The target is the large ribosomal subunit protein uL23c from Emiliania huxleyi.

Target sequence: MCTSSKSLLDLIKYPILTEKTSRLIEQNQYSFAVDRKADKISIKSAVEALFDVQVVAVNTANQPLKKRRVGKFIGKKSRVKRAVVTLAPENSITFFENA

Starting antibody Fv, numbered sequentially along each chain: VH: QVQLQQSGPRLVRPSQTLSLTCAISGDSIGSSYYFWSWIRQSPSRGLEWLGRTLYRYQPTNYYAVSVKSRITVNPDTSRNQFTLQLNSVTPEDTALYYCARMLVTYDNHLYLDYWGQGTLVTVSS VL: QSALTQPASVSGSPGQSITISCTGTSSDDLGKTYVSWYQQHPDKAPKVLLYDDSERPSGVSSRFSGSKSGNTASLTISGLQAEDQADYHCSSSPDHRTLVFGGGTKLTVL

Structure prediction before any mutation:
Amino acid sequence: MCTSSKSLLDLIKYPILTEKTSRLIEQNQYSFAVDRKADKISIKSAVEALFDVQVVAVNTANQPLKKRRVGKFIGKKSRVKRAVVTLAPENSITFFENA
Amino acid sequence: QVQLQQSGPRLVRPSQTLSLTCAISGDSIGSSYYFWSWIRQSPSRGLEWLGRTLYRYQPTNYYAVSVKSRITVNPDTSRNQFTLQLNSVTPEDTALYYCARMLVTYDNHLYLDYWGQGTLVTVSS
Amino acid sequence: QSALTQPASVSGSPGQSITISCTGTSSDDLGKTYVSWYQQHPDKAPKVLLYDDSERPSGVSSRFSGSKSGNTASLTISGLQAEDQADYHCSSSPDHRTLVFGGGTKLTVL
């Protein structure tokens, strides 16, 4: 990955907010789309820096491949890695500033 | 090219609030993946980091323990700037104040790559 | 926050190499974190020279190099030039949230 001018915070792309992931928030688990090449250590550091929290666990999963049927653009909307981070009990993340 | 331009009053009376503004060009505070910090410098204390803000989903701030009870750093995305407010100042807050962009490296290290020009603030009766 | 320890002054002649040290504290062990270095000419804002102990940003001369051994980081300036006369500051982020600076070193080019 880029080593000189890129921010660690670029690894976290956006929160994944669905009905399923909202239930995980009750277990202090938060889901993010992350850079495909990000490893668990980098994801932990990025989330801790971005939200000022302590991360105790990171679990990652890639999206299943669904090639050859994605319109005319290959990679127009790159597949992302999904990460579920577990925060220390006294920490939380609030995403809502508006809706 | 990122540039930081500072403004604000140079003289503040004891017990009042010190307020400074840092205007950003060449980058956007609202979509930036960088922290935006304030630092001060005095002969007796050298360089002293005060605090920083990030606005990405919501403002996220962190402050040095020594000033945490008195400091506020706020982003202003509509004007592409951020501010420092330091309450209840004393003559010990007299210093040269800088704003700077703060980068987090992939090795989880913080450093300041672009700095404002500096504003000398005197706290005096 | 505790300041990192730097010598108050260092001097050298043009063409020589000089080294400026930066020593951590018990709460800021430089062996467990990374160090950045800043150059500050009189009446100017600091400018970053090195980050992550030894990485040079674009536009910084290769005459500036960094190293770290245990709790001590070092900035080395080779081929010393008149314009290198300035103050030099080290910095670390022991908690990955805050920055701590050294007291600064005044470099005089004789």

All structures and binding effects described here are computed rather than measured.

## Step 1: VH Y106F

Q: Does VH Tyr106, in CDR-H3, need its hydroxyl?

A: Y106F is predicted to be neutral. Either ring lies against the target's Lys6, Ser7, Leu8 and Leu11, which suggests that the hydroxyl adds little. The starting design remains the parent sequence.

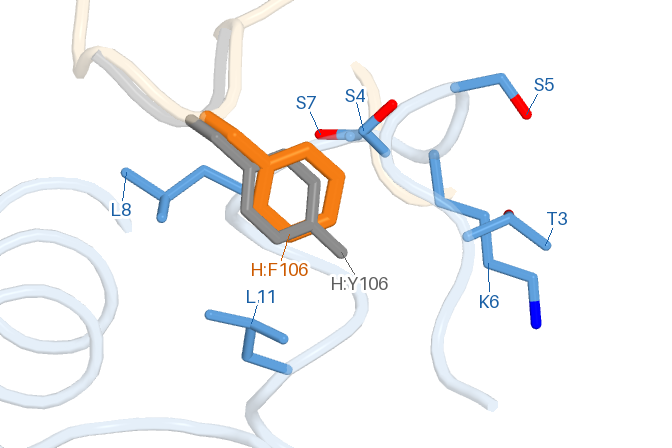
VH Y106F near target Lys6, Ser7, Leu8 and Leu11, with the old side chain gray, the new one orange and target residues blue. Throughout, dashed lines are the polar contacts of just the one model drawn; some don't hold up in repeat predictions, and the text doesn't count them.

## Step 2: VH Y57R

Q: What happens when arginine replaces VH Tyr57 in CDR-H2?

A: Y57R is predicted to impair binding severely and is dropped. Tyrosine hydrogen-bonds to the backbone of target Lys13 and rests against Pro15 and Phe51. The arginine cannot be placed reliably, but a flexible, charged side chain probably suits this nonpolar patch poorly.

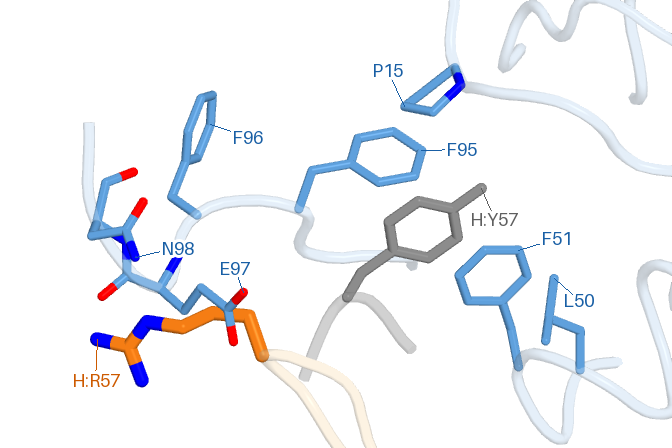
VH Y57R, laid onto the earlier design's pose, near target Pro15, Leu50 and Phe51.

## Step 3: VH Y57F and V104L

Q: How does phenylalanine at VH 57 fare together with leucine at VH 104, in CDR-H3?

A: Y57F with V104L is predicted to improve binding. VH Phe57 gives up the hydrogen bond to target Lys13 but keeps Pro15 and Phe51 and adds Tyr14. VH Leu104, like valine, touches target Leu8 and bonds to it backbone to backbone. Better nonpolar packing is a plausible cause, though neither mutation can be credited alone. Both enter the parent sequence.

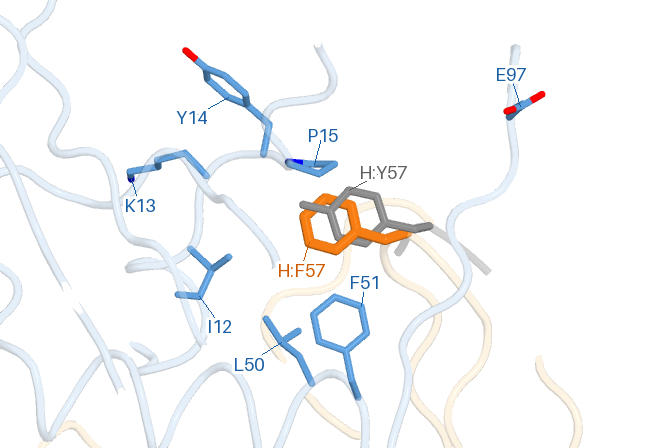
VH Y57F near target Lys13, Tyr14, Pro15 and Phe51.

## Step 4: VL R97S

Q: What follows from shortening VL Arg97, in CDR-L3, to serine?

A: R97S is predicted to be harmless. Arginine forms a salt bridge with target Asp52 and a hydrogen bond to the Val53 backbone, while serine makes no lasting contact. These polar links may barely repay the cost of shedding water. Arginine stays.

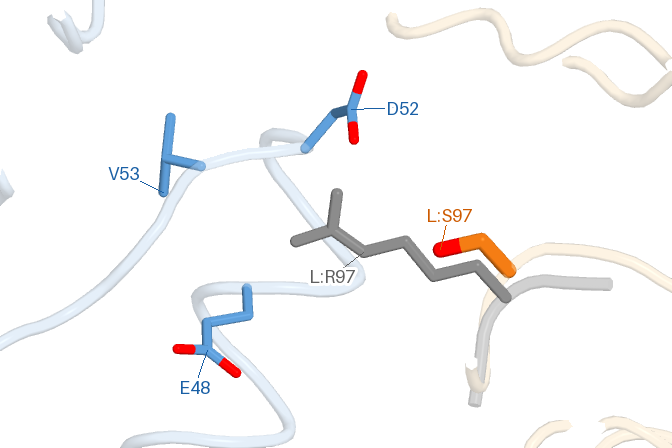
VL R97S near target Glu48, Asp52 and Val53.

## Step 5: VL Y51T

Q: What does threonine do in place of the framework residue VL Tyr51?

A: Y51T has essentially no predicted effect and is not kept. A faint contact with target Ser5 disappears, while VH Tyr34 gains a hydrogen bond to that residue's backbone. The VL ring seems dispensable.

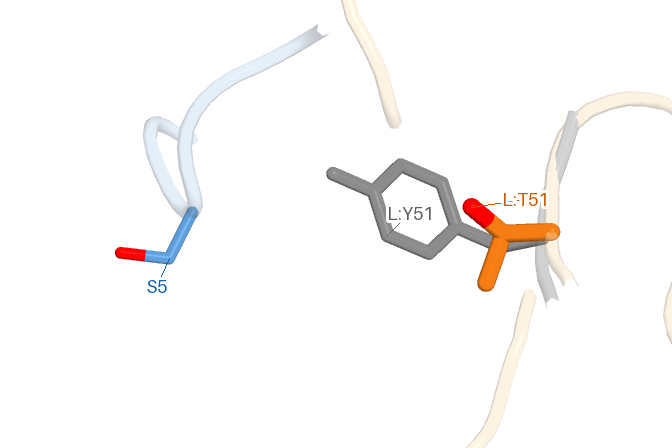
VL Y51T near target Ser5.

## Step 6: VH Y106F and VL Y51N

Q: What if phenylalanine at VH 106 is paired with asparagine at VL 51?

A: Together, Y106F and Y51N are predicted to be neutral. VH Phe106 preserves the ring's contacts, and VL Asn51 loses the light touch on target Ser5, echoing the single mutations at these positions. The parent sequence stands.

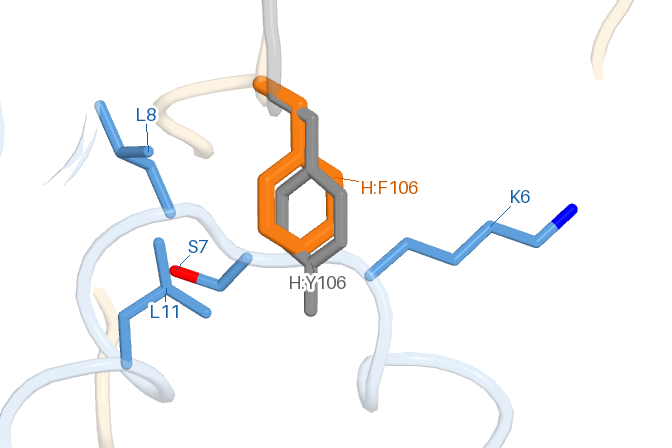
VH Y106F near target Lys6, Ser7, Leu8 and Leu11.

## Step 7: VL R97K

Q: How does lysine compare with arginine at VL 97?

A: R97K leaves predicted binding about the same and is set aside. Lysine retains the positive charge and the salt bridge to target Asp52, but not the bond to Val53. Since serine does equally well, the charge appears optional.

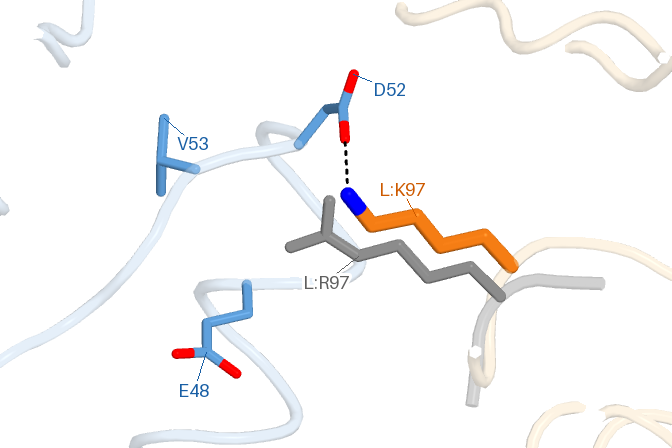
VL R97K beside target Glu48, Asp52 and Val53.

## Step 8: VH L103T

Q: What comes of placing threonine at VH Leu103, in CDR-H3?

A: The prediction for L103T is neutral. Leucine sits against target Ser5, whereas the smaller, more polar threonine only grazes Lys6 and Ser7. Leucine's full bulk seems unnecessary, but it stays in the parent sequence.

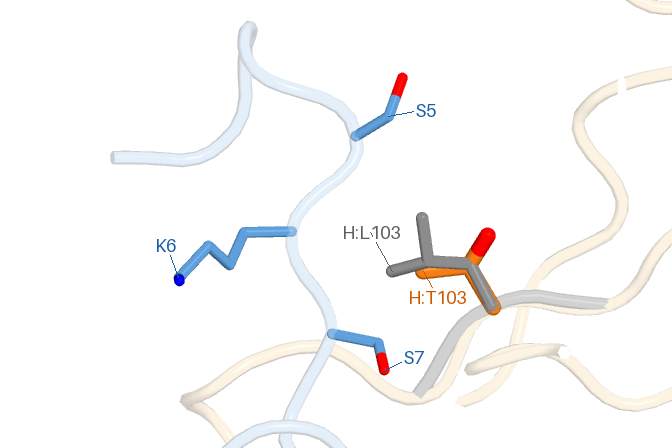
VH L103T near target Ser5, Lys6 and Ser7.

## Step 9: VL Y51W

Q: Does a larger ring at VL 51 matter?

A: Y51W is predicted to be neither helpful nor harmful, so tyrosine remains. Tryptophan leans on target Thr3 and Ser4, where tyrosine only brushes Ser5. Added contact with this possibly mobile end of the target appears to be worth little.

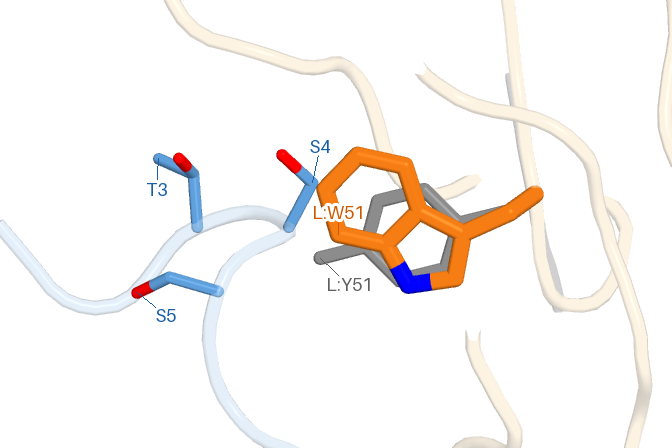
VL Y51W near target Thr3, Ser4 and Ser5.

## Step 10: VH L104Q and VL R97H

Q: What is the effect of glutamine at VH 104 combined with histidine at VL 97?

A: L104Q with R97H is predicted to be deleterious, and neither is kept. VH Gln104 holds the same contacts with target Leu8, but VL His97 loses the salt bridge and only skims Glu48 and Asp52. VH Arg56 also loses its hydrogen bonds to the target backbone at Leu9 and Ile12. The tolerance of VL 97 elsewhere casts suspicion on a polar glutamine beside nonpolar Leu8, but this pair cannot separate the causes.

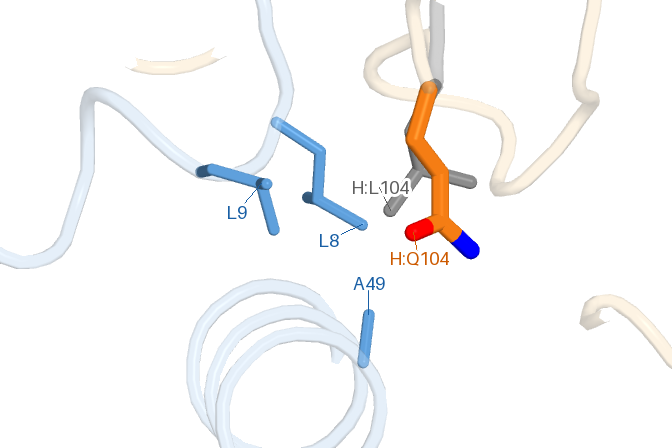
VH L104Q near target Leu8, Leu9 and Ala49.

## Step 11: VL S58R

Q: What happens when VL Ser58, in CDR-L2, becomes arginine?

A: Predicted binding barely moves with S58R. Serine lightly touches target Met1, Cys2 and Thr3, and arginine just reaches Ser4, forming no salt bridge. The position looks peripheral, and serine stays.

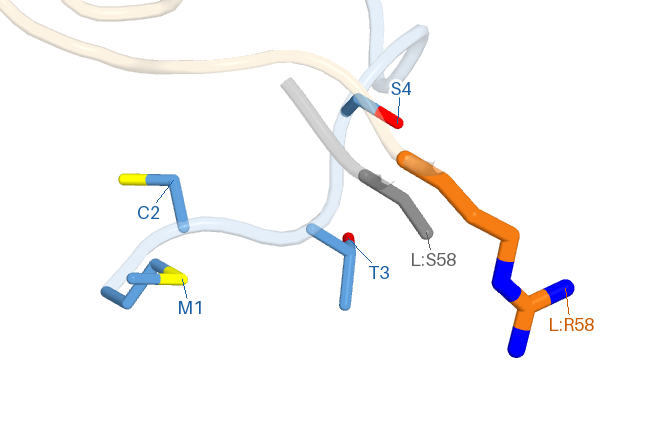
VL S58R near target Met1, Cys2, Thr3 and Ser4.

## Step 12: VH T60P

Q: How does CDR-H2 respond to proline in place of VH Thr60?

A: The predicted effect of T60P is negative, so threonine is retained. It hydrogen-bonds to the backbone of target Leu50 and lies against Phe51, while proline, which cannot donate a hydrogen bond, only grazes Phe51. VH Phe35 loses target Ala49 and VH Arg56 its bond to Leu9, although VH Arg52 and Phe57 gain contacts. The missing Leu50 bond and a reshaped loop may both contribute.

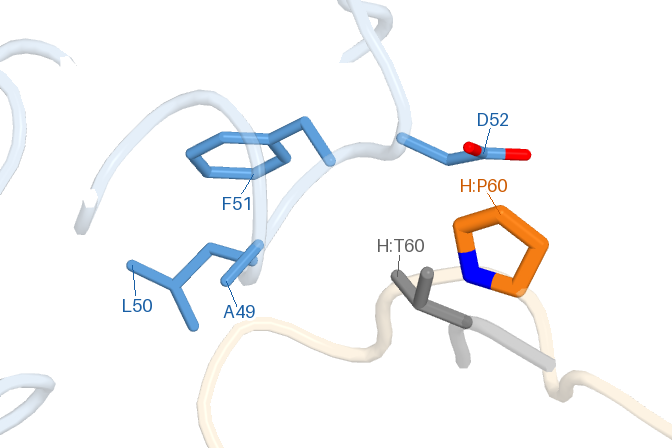
VH T60P near target Ala49, Leu50, Phe51 and Asp52.

## Step 13: VH Q58K

Q: What does a positive charge do at VH Gln58, in CDR-H2?

A: Q58K is predicted to be harmless but brings no gain, and is not adopted. The side chain moves from target Phe51 to Glu97. Meanwhile VH Arg56 and Thr60 lose their bonds to target Leu9 and Leu50, and VH Phe57 loses Tyr14. Lysine's nearness to an acidic residue may offset these losses, or they may simply cost little.

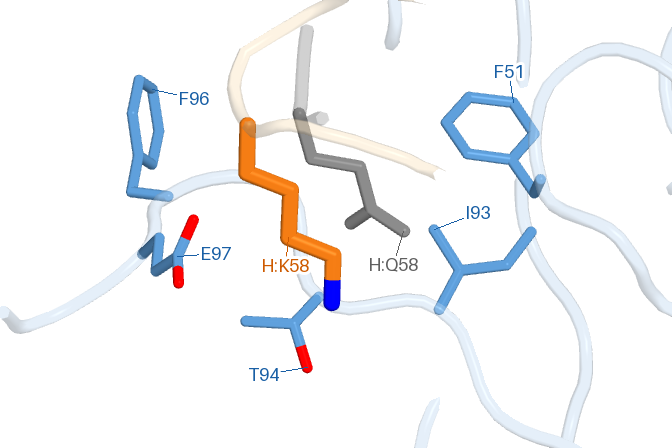
VH Q58K near target Phe51, Thr94 and Glu97.

## Step 14: VH Y34M

Q: How does methionine fare at VH Tyr34, in CDR-H1?

A: Y34M is predicted to be neutral, and tyrosine stays. The ring has only glancing contact with target Ser5 and Ser7, and methionine with Ser7 alone, so there is probably little to lose. The bond from VH Arg56 to target Leu9 again disappears without evident cost.

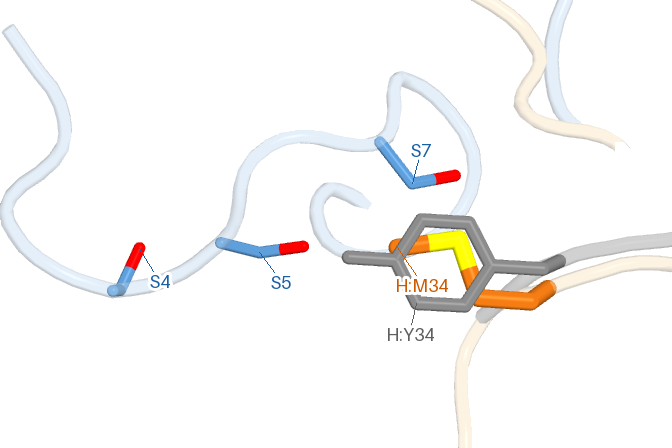
VH Y34M near target Ser4, Ser5 and Ser7.

## Step 15: VH L103V

Q: What if VH Leu103 is trimmed to valine?

A: L103V is predicted to be beneficial and joins the parent sequence. Valine still meets target Ser5. VH Tyr34 now settles against Ser5 and hydrogen-bonds to its backbone, and VH Asn108 reaches target Ser45. A compact nonpolar residue may let its neighbors fit more closely, whereas the similarly shaped but polar threonine loses Ser5. Similar neighboring contacts also appear in neutral steps, so this explanation is tentative.

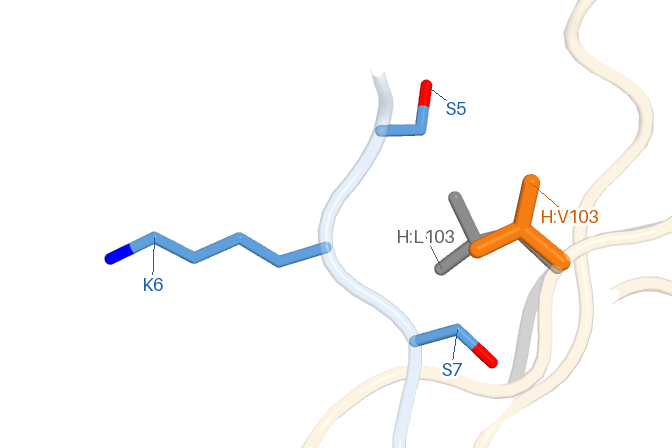
VH L103V near target Ser5, Lys6 and Ser7.

## Step 16: VH Y33F

Q: Does the hydroxyl of VH Tyr33, in CDR-H1, contribute?

A: No real change is predicted for Y33F, which is not carried forward. Contact with target Leu9 is lost, but contact with Asp10 persists. So does the hydrogen bond to target Ser7, which uses the binder's backbone and needs no tyrosine hydroxyl.

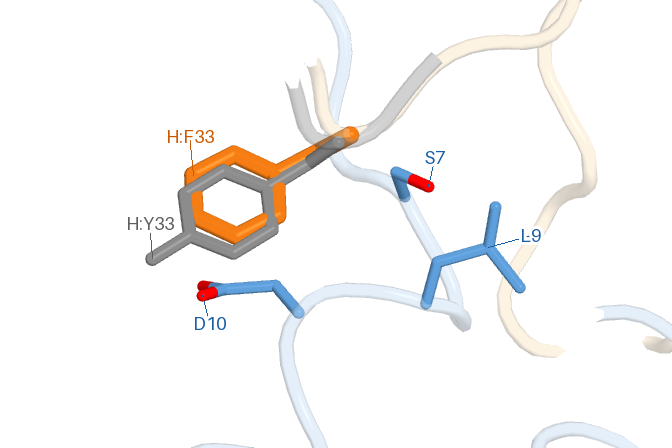
VH Y33F near target Ser7, Leu9 and Asp10.

## Step 17: VH P59E

Q: How does CDR-H2 respond to glutamate in place of VH Pro59?

A: The predicted effect of P59E is positive, and it is kept. Proline has no stable contact with the target, and glutamate only brushes Phe96, so direct contact explains little. However, VH Phe57 gains target Phe95 and VH Thr60 gains Asp52. Removing proline's backbone constraint may let the loop seat more closely.

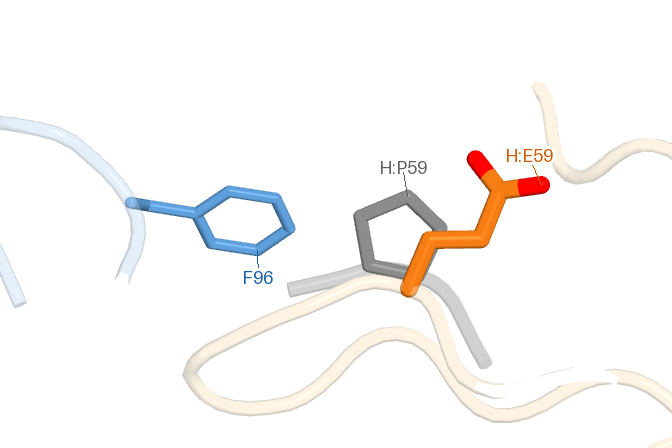
VH P59E near target Phe96.

## The resulting design

The best design in the series carries VH Y57F, P59E, L103V and V104L, and is predicted to bind far better than the start, with a confidently modelled interface.

Final sequence: VH: QVQLQQSGPRLVRPSQTLSLTCAISGDSIGSSYYFWSWIRQSPSRGLEWLGRTLYRFQETNYYAVSVKSRITVNPDTSRNQFTLQLNSVTPEDTALYYCARMVLTYDNHLYLDYWGQGTLVTVSS VL: QSALTQPASVSGSPGQSITISCTGTSSDDLGKTYVSWYQQHPDKAPKVLLYDDSERPSGVSSRFSGSKSGNTASLTISGLQAEDQADYHCSSSPDHRTLVFGGGTKLTVL

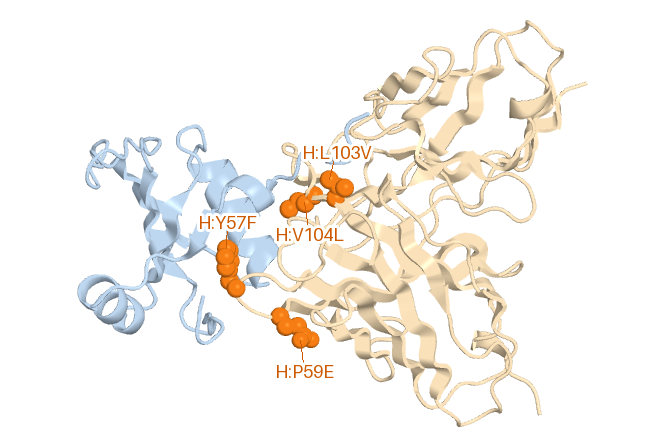
The whole final complex, with the target pale blue, the binder pale orange and side chains that differ from the start as orange spheres.

## What the target wants from a binder

The predictions favor a VH-led interface that covers nonpolar patches and hydrogen-bonds to the target's backbone. In CDR-H2, they favor an aromatic ring at VH 57 against target Tyr14, Pro15, Phe51 and Phe95, threonine at VH 60 beside Leu50, and glutamate over proline at VH 59. VH Arg56 bonds to the target backbone at Leu9 and Ile12, though it is never itself varied.

Along the target's N-terminal stretch, they favor compact, nonpolar valine at VH 103 against Ser5, and probably a nonpolar residue such as leucine at VH 104 against Leu8. Tyrosine and phenylalanine serve equally at VH 33 and 106.

Single mutations at VL 51, 58 and 97 and at VH 34 and 58 make little predicted difference, even when a salt bridge is lost. The predictions argue against proline at VH 60, the pairing of VH Gln104 with VL His97 and, most strongly, arginine at VH 57.